The target was the carrier domain of the nonribosomal peptide synthetase aclP from Aspergillus oryzae.

Target sequence: SPMEKLVGDAFRDILQLGKDVALHTHSSFRELGGHSLLQLLLATRISQGVNRQVPLYVVAQHDRIDHLAAAIDSGL

Starting nanobody, numbered sequentially along the chain: QVQLQESGGGLVQAGGSLRLSCAASAANFRLYIMGWYRQAPGKERAAAAAADGEDNAVAADSVKGRFTISRDNAKNTVYLQMNSLKPEDTAVYYCAAYYRSPTGIMYWGQGTQVTVSS

Co-folded model of the target and the binder:
Amino acid sequence: SPMEKLVGDAFRDILQLGKDVALHTHSSFRELGGHSLLQLLLATRISQGVNRQVPLYVVAQHDRIDHLAAAIDSGL
Amino acid sequence: QVQLQESGGGLVQAGGSLRLSCAASAANFRLYIMGWYRQAPGKERAAAAAADGEDNAVAADSVKGRFTISRDNAKNTVYLQMNSLKPEDTAVYYCAAYYRSPTGIMYWGQGTQVTVSS
């Protein structure tokens, strides 16, 4: 989906993943090397992309691309 | 190797302010994500704020609006401005540095105590 693409692009940017790293809807931020410091930056990056505040707890509670995208789409 | 030294902690009354500083010995400091974590008694160490080298800075939800992270890349220094302090902000505050890479390592300072009295 468009939101899954936005979230995936944010994962790639924050984690500095090369273009050869495959991202899937089930990709996990922590399994790709994410952690709490990077989650703060991820929340800001996504907030800029959707032009609204996405709280840190939403990012922390929805670690997969698909789960996080769905949470954002639902207005969380 | 990165070495981090915090300063600026201490005892402050509720409602007060403190500014923490962290000096870093790092080649290419701009490439590191800098952050502040805190650990209150009996709690896990938790990220409070993060800043990259590109003007992105953010504070955790629990301290948003009260804490501001900033960095001076020319001085290899990161700061945490802490305003409107509350007793629940009492914790050891740690400076952290993270180089984004597949084998990235988090470097930690020794910590500085912040105690907020009522």

All structures and binding changes were computed predictions, not laboratory measurements.

## Variant 1

In the binder's CDR2, Glu54 was changed to Pro, Asn56 to Leu and Ala57 to Thr. Only Asn56 had reached the target, grazing Leu41 and Gln48. The modelled interface deteriorated, and the starting design remained the current lead. Leu56 packed against target Leu41, but binder Arg100 lost target Leu38, which may have offset the gain.

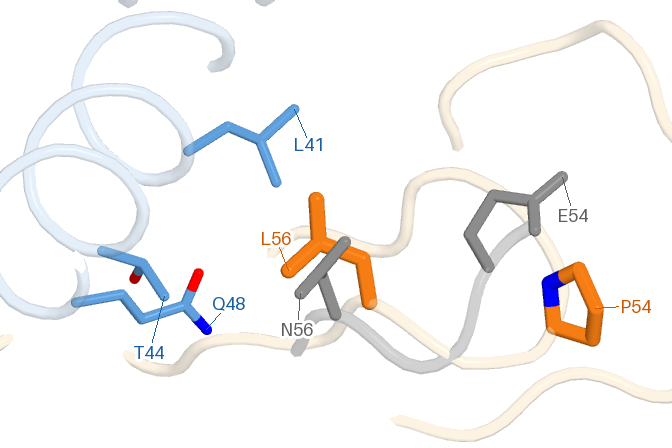
Asn56 to Leu and Glu54 to Pro near target Leu41, Thr44 and Gln48, with old side chains gray, new ones orange and target residues blue. Each close-up shows one of several predicted models, with close polar atoms joined by dashes; the text goes by what most predictions agree on, which may be fewer bonds.

## Variant 2

This variant combined Asp52 to Lys, Asn56 to Phe and Val58 to Ala in CDR2 with Thr103 to Asn in CDR3. Asp52 and Asn56 had brushed target Leu41, Val58 had packed against Leu40 and Leu41, and Thr103 had no stable contact. The substitutions were predicted to improve binding, making this the current lead.

Lys52 formed a salt bridge with target Asp13. Phe56 lay against target Leu41, Thr44 and Arg45, and Ala58 added Thr44 to its position's contacts. Charge pairing and broader nonpolar coverage probably helped, although neither was isolated.

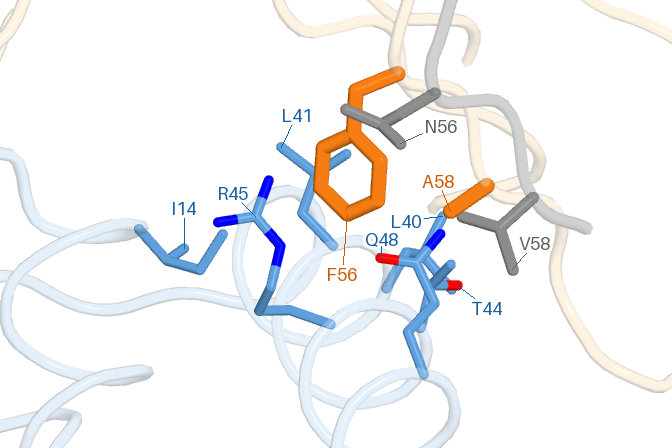
Val58 to Ala and Asn56 to Phe beside target Leu40, Leu41, Thr44 and Arg45.

## Variant 3

The CDR1 substitutions Ile33 to Leu, Met34 to Gln and Gly35 to Asp accompanied Phe56 to Tyr. Ile33 had rested on target Leu38 and Leu41, Met34 and Gly35 had skimmed Leu37, and Phe56 had covered Leu41, Thr44 and Arg45. The variant came out far behind in the prediction, with no reliable binding pose. Burying a charge beside target Leu37 may have been costly.

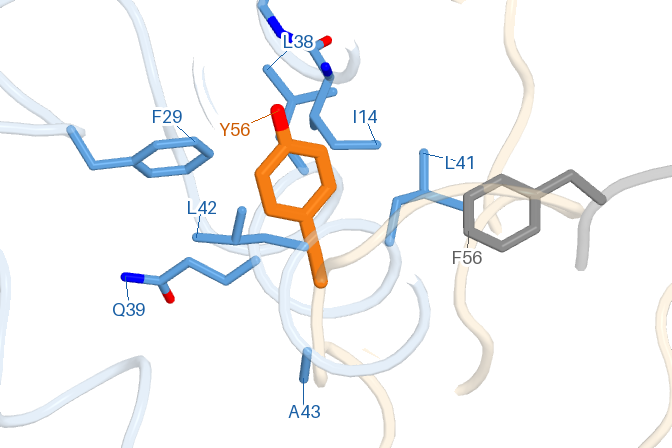
Phe56 to Tyr, overlaid on the lead's pose, near target Ile14, Leu38 and Leu41.

## Variant 4

Ile33 to Arg and Gly35 to Arg were joined by Phe56 to Ile and, in CDR3, Tyr98 to Trp. The first three sites had faced the target's leucines, while Tyr98 had packed against its His35 and Leu38. The set was expected to hurt badly, and its placement was uncertain. Long, charged arginines probably suited this nonpolar surface poorly.

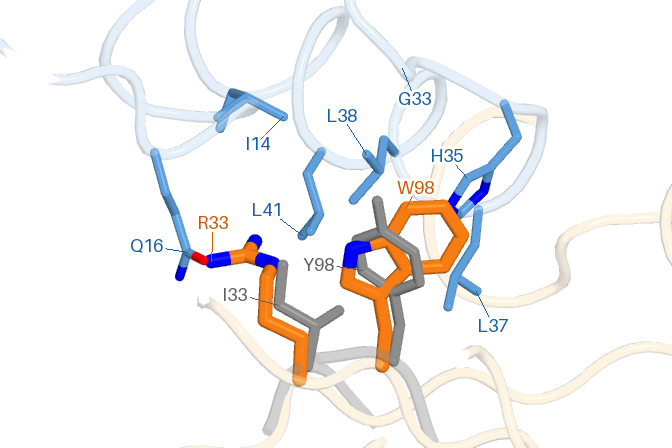
Ile33 to Arg and Tyr98 to Trp, overlaid on the lead's pose, near target His35, Leu37, Leu38 and Leu41.

## Variant 5

Next came Gly35 to Ala, Tyr98 to Asp and Arg100 to Glu, at sites that had met target Leu37, His35 and Leu38, and Gln16, respectively. The modelled interface deteriorated sharply. Ala35 packed against target Leu37, but Asp98 made only glancing contacts and Glu100 nothing steady. Binder framework residue Tyr37 also lost its hydrogen bonds to target Ser36 and the Leu37 backbone. The shorter, acidic side chains apparently could not replace the original packing.

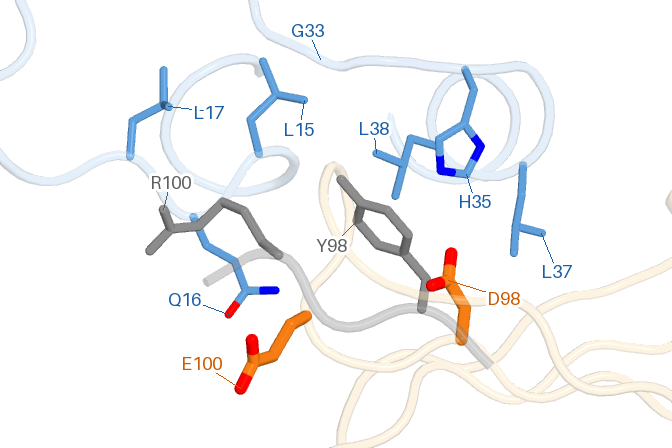
Tyr98 to Asp and Arg100 to Glu near target Gln16, His35, Leu37 and Leu38.

## Variant 6

Ala57 was changed to Gly, Ala59 to Val and Tyr99 to Leu. The CDR2 alanines had grazed target Thr44 and Leu40, respectively, and Tyr99 in CDR3 had no lasting contact. The variant came out ahead in the prediction and became the current lead. Gly57 and Val59 kept the same light contacts, and Leu99 just reached target Gln16. These small differences did not explain the gain.

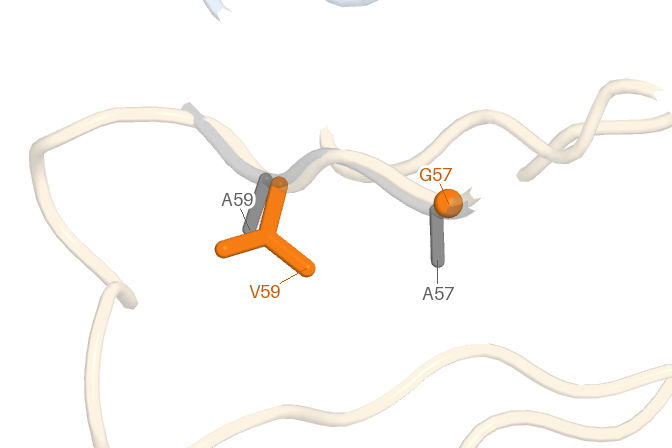
Ala57 to Gly and Ala59 to Val, with no target residue close enough to be drawn.

## Variant 7

This set comprised Met34 to Glu, Ala50 to Phe, Phe56 to Met and Met106 to Phe. Met34 had brushed target Leu37, and Phe56 had covered Leu41, Thr44 and Arg45. Ala50 in CDR2 had nestled against target Leu37, Leu40 and Leu41, and Met106 in CDR3 against His35 and Leu37. The changes were predicted to impair binding severely, leaving no dependable pose. A ring at position 50 may have crowded a space that alanine already filled.

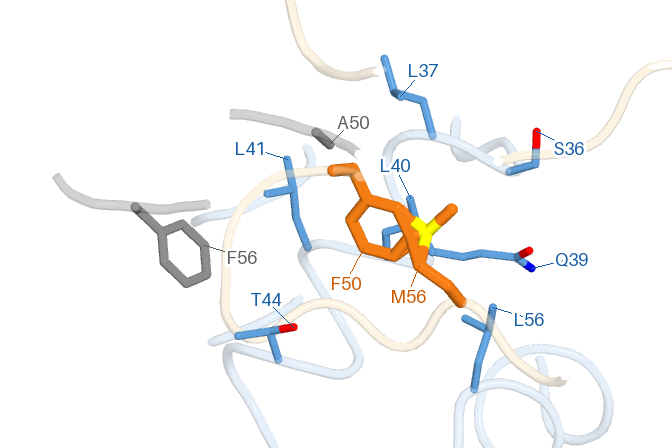
Phe56 to Met and Ala50 to Phe, overlaid on the lead's pose, near target Leu37, Leu40, Leu41 and Thr44.

## Variant 8

Gly57 to His and Ala58 to Lys were combined with Tyr98 to Ala. Gly57 had skimmed target Thr44, Ala58 had packed against Leu40, Leu41 and Thr44, and Tyr98 against His35 and Leu38. The prediction put this variant far behind and gave no trustworthy complex. Lysine was plausibly too large and polar for its site, while alanine removed the ring at position 98.

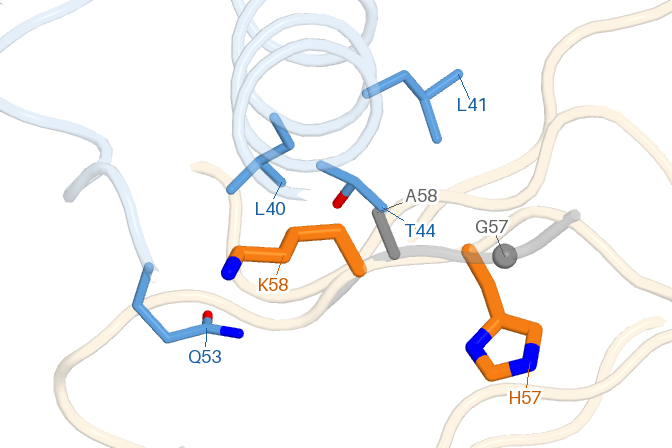
Ala58 to Lys and Gly57 to His near target Leu40, Leu41 and Thr44.

## Variant 9

Ile33 to Arg and Gly35 to Arg were paired with Tyr98 to Glu and Met106 to Tyr. Together, the original residues had contacted target His35, Leu37, Leu38 and Leu41. The combination was expected to hurt greatly, and no pose could be assigned with confidence. As in variant 4, charged groups facing leucines were a likely liability.

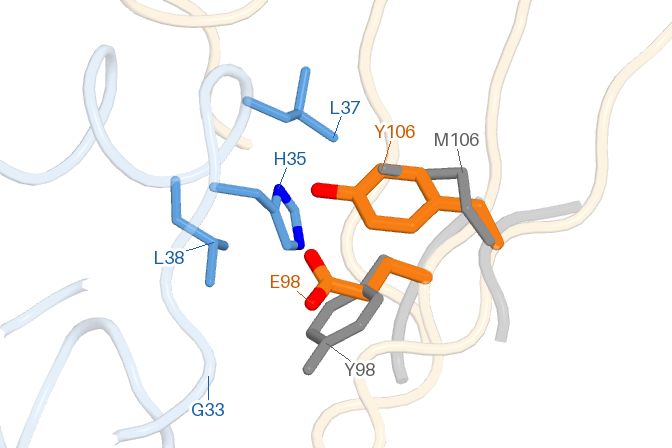
Met106 to Tyr and Tyr98 to Glu, overlaid on the lead's pose, near target His35, Leu37 and Leu38.

## Variant 10

The substitutions were Lys52 to Leu, Tyr98 to Glu and Arg100 to Ile. Lys52 had paired with target Asp13, and Tyr98 had rested on His35 and Leu38. Arg100 had contacted target Gln16 and Leu17 and hydrogen-bonded to the Leu32 backbone. The modelled interface deteriorated greatly.

Leu52 kept packing against target Leu41 but lost the salt bridge, and Glu98 lost Leu38. Ile100 packed against target Leu15, Gln16 and Leu38 without a hydrogen bond, suggesting that nonpolar contact did not compensate for these losses.

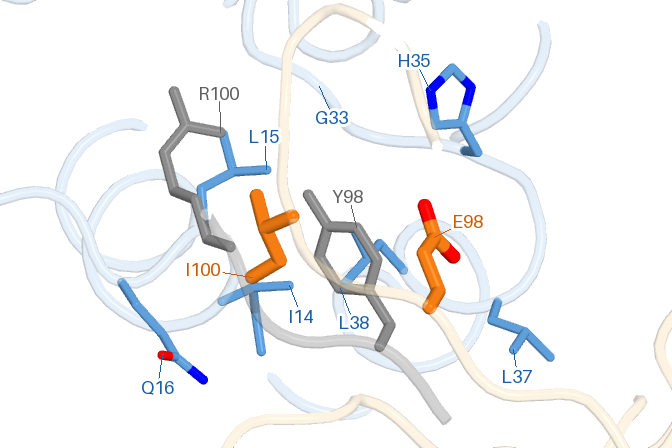
Arg100 to Ile and Tyr98 to Glu near target Leu15, Gln16, His35 and Leu38.

## Variant 11

Leu31 to Arg and Ile33 to Val in CDR1 accompanied Gly53 to Thr in CDR2 and Ser101 to Gly in CDR3. Leu31 had grazed target Gln16 and Ile33 had packed against Leu38 and Leu41, while the others had no stable contact. The set was expected to help and was carried forward as the current lead.

Val33 met target Leu37 as well as Leu38 and Leu41, whereas the other new residues made no steady contact. Binder Phe56 gained target Ile14, and Arg100 exchanged its hydrogen bond to Leu32 for bonds to the Asp13 and Ile14 backbone. The smaller valine may have allowed closer seating, although loop changes could also have contributed.

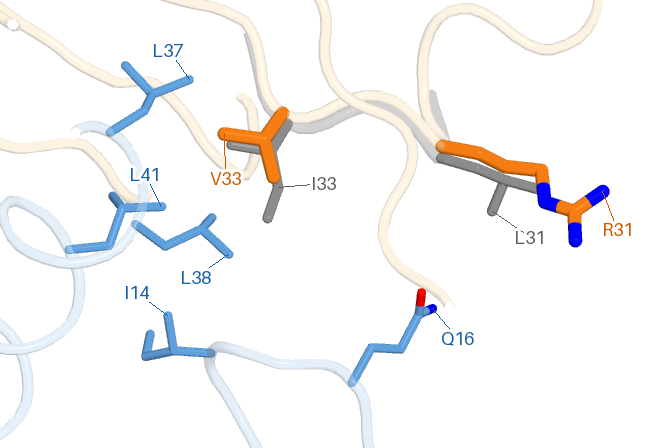
Ile33 to Val and Leu31 to Arg near target Gln16, Leu37, Leu38 and Leu41.

## Variant 12

This variant carried Gly35 to Tyr, Ala50 to Trp, Lys52 to Tyr and Val59 to Tyr. Gly35, Ala50 and Val59 had faced the target's leucines, and Lys52 had paired with its Asp13 while lying near the like-charged Arg45. Binding was predicted to be heavily impaired, with no convincing pose. The rings probably overfilled the interface, and tyrosine could not form the salt bridge.

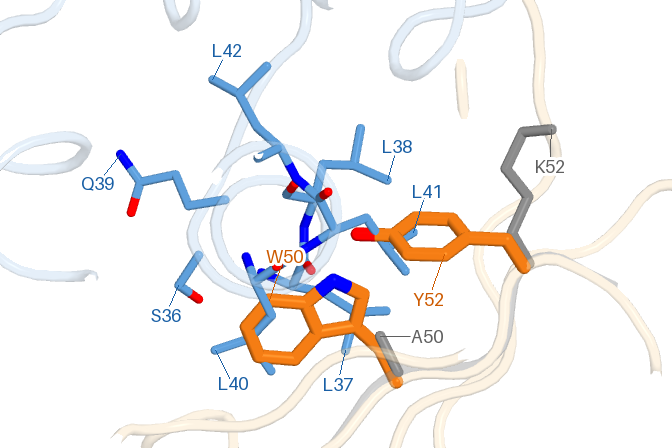
Lys52 to Tyr and Ala50 to Trp, overlaid on the lead's pose, near target Leu37, Leu40 and Leu41.

## Variant 13

Val33 was changed to Ile, Lys52 to Glu, Asp55 to Thr and Phe56 to Leu. Val33 had contacted the target's leucines, Lys52 its Asp13 and Leu41, and Phe56 its Ile14, Leu41, Thr44 and Arg45; Asp55 had no steady partner. The variant came out behind in the prediction. Ile33 lost target Leu38, Glu52 lost the salt bridge, and Leu56 merely brushed Gln48. Reversing the charge near target Asp13 and removing the ring probably both mattered.

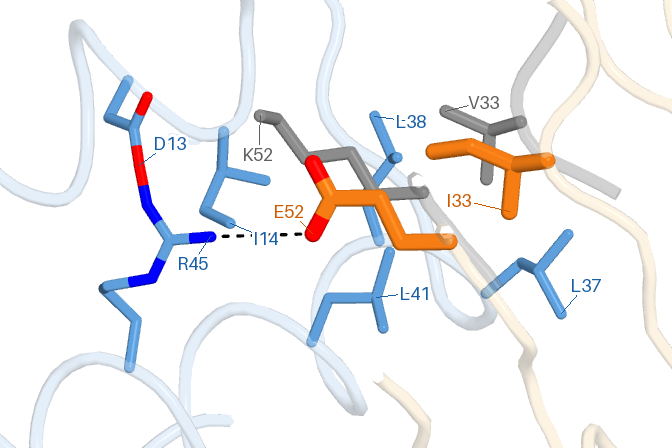
Val33 to Ile and Lys52 to Glu near target Asp13, Leu38, Leu41 and Arg45.

## Variant 14

Val33 to Gln, Phe56 to Ile and Tyr98 to His altered side chains that had covered target Ile14, His35, Leu37, Leu38, Leu41, Thr44 and Arg45. The modelled interface deteriorated markedly. His98 hydrogen-bonded to target His35 but lost Leu38, Gln33 retained only Leu38, and Ile56 had no stable contact. Binder Arg100 also lost its bonds to the target backbone. The new polar contact apparently could not repay these losses.

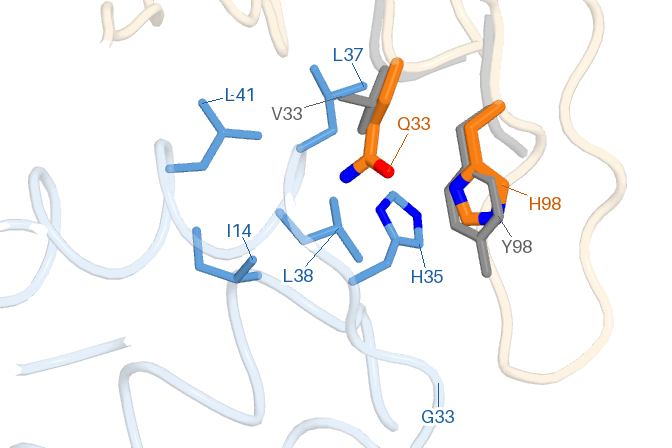
Val33 to Gln and Tyr98 to His near target His35, Leu37, Leu38 and Leu41.

## Variant 15

Val33 to Trp, Phe56 to Ser, Arg100 to Leu and Met106 to His were introduced together. Val33, Phe56 and Met106 had shared the target's leucine surface, while Arg100 had bonded to its Asp13 and Ile14 backbone. The changes were expected to hurt substantially. Trp33 and His106 both lost target Leu37, Ser56 made no lasting contact, and Leu100 packed without hydrogen bonding. Poorer coverage of the leucines and the missing bonds were likely causes.

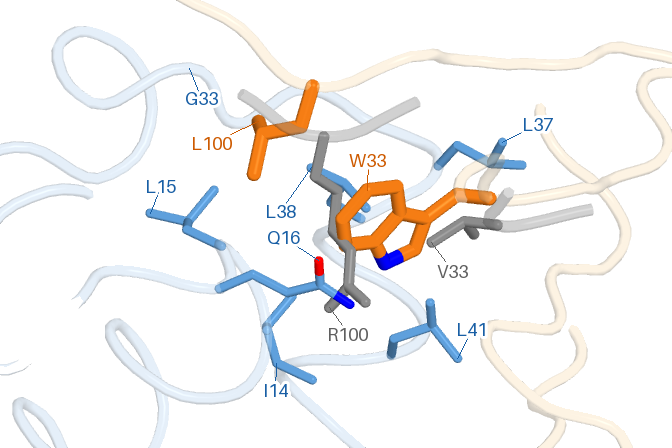
Arg100 to Leu and Val33 to Trp near target Ile14, Gln16, Leu37 and Leu38.

## Variant 16

Gly35, which had skimmed target Leu37, was changed to Ile, alongside Phe56 to Lys and Tyr98 to Met. The rings had rested on the target around Leu41 and Leu38, respectively. The variant fell far behind in the prediction, and its pose was unresolved. Crowding at position 35, lost aromatic packing or a lysine near target Arg45 could each have contributed.

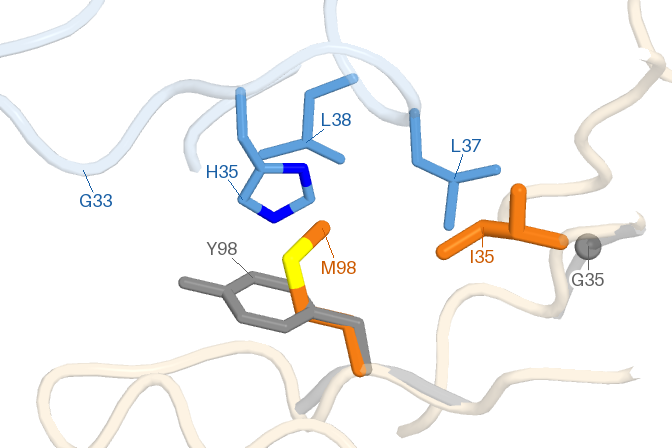
Tyr98 to Met and Gly35 to Ile, overlaid on the lead's pose, near target His35, Leu37 and Leu38.

## Variant 17

Ala50 to Gly, Phe56 to Leu and Val59 to Pro were combined with Arg100 to Asn. The CDR2 residues had lain along the target helix carrying Leu40 and Leu41, and Arg100 had bonded to the Asp13 and Ile14 backbone. The set was predicted to impair binding strongly and yielded no reliable pose. Smaller side chains may have lost packing and reach, and proline may have distorted the binder's backbone.

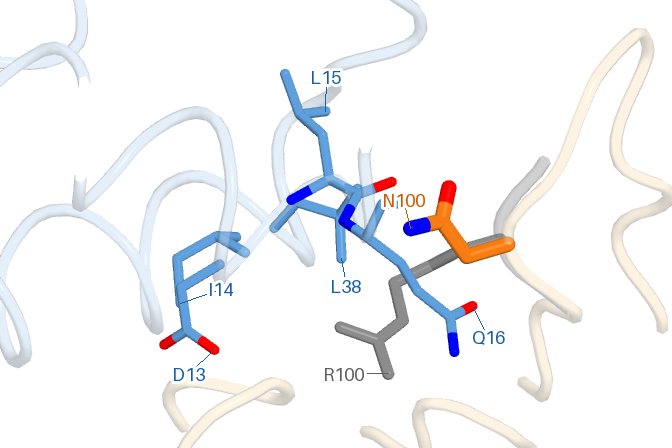
Arg100 to Asn, overlaid on the lead's pose, near target Asp13, Ile14, Gln16 and Leu38.

## The resulting design

Variant 11, which retained the substitutions of variants 2 and 6, was the best overall. It came out far ahead of the starting design in the prediction, with a confidently modelled interface.

Its sequence: QVQLQESGGGLVQAGGSLRLSCAASAANFRRYVMGWYRQAPGKERAAAAAAKTEDFGAVADSVKGRFTISRDNAKNTVYLQMNSLKPEDTAVYYCAAYLRGPNGIMYWGQGTQVTVSS

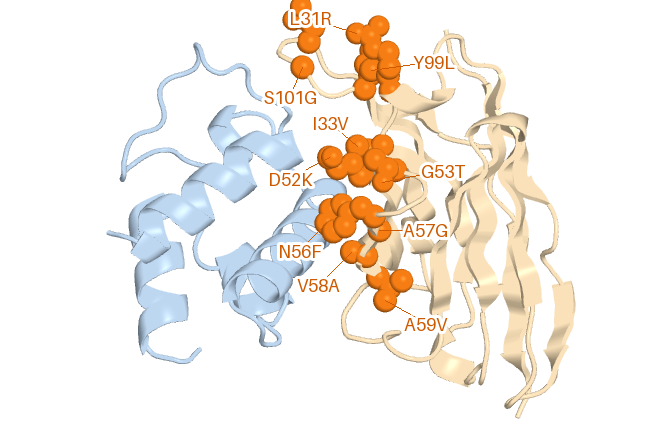
The whole complex, with the target pale blue, the binder pale orange and side chains that differ from the start as orange spheres.

Because substitutions always came in groups, preferences at single positions remained inferences. The predictions favored covering target Leu37, Leu38, Leu40 and Leu41 with compact nonpolar side chains, namely binder Val33, Ala47, Ala50 and Ala58, with glycine kept at position 35. Larger residues flanked them: Phe56 against target Ile14, Leu41, Thr44 and Arg45, Tyr98 against His35 and Leu38, and Met106 against His35 and Leu37.

The favored polar contacts were a positive Lys52 paired with target Asp13 and a long hydrogen-bond donor, Arg100, reaching the Asp13 and Ile14 backbone. In the binder's framework, Tyr37 bonded to target Ser36 and the Leu37 backbone, and Asp61 to the Leu56 backbone. The predictions disfavored variants that put bulk or charge at binder positions 33, 35, 50 or 58, removed the positive charges at 52 or 100, or replaced Phe56, Tyr98 or Met106.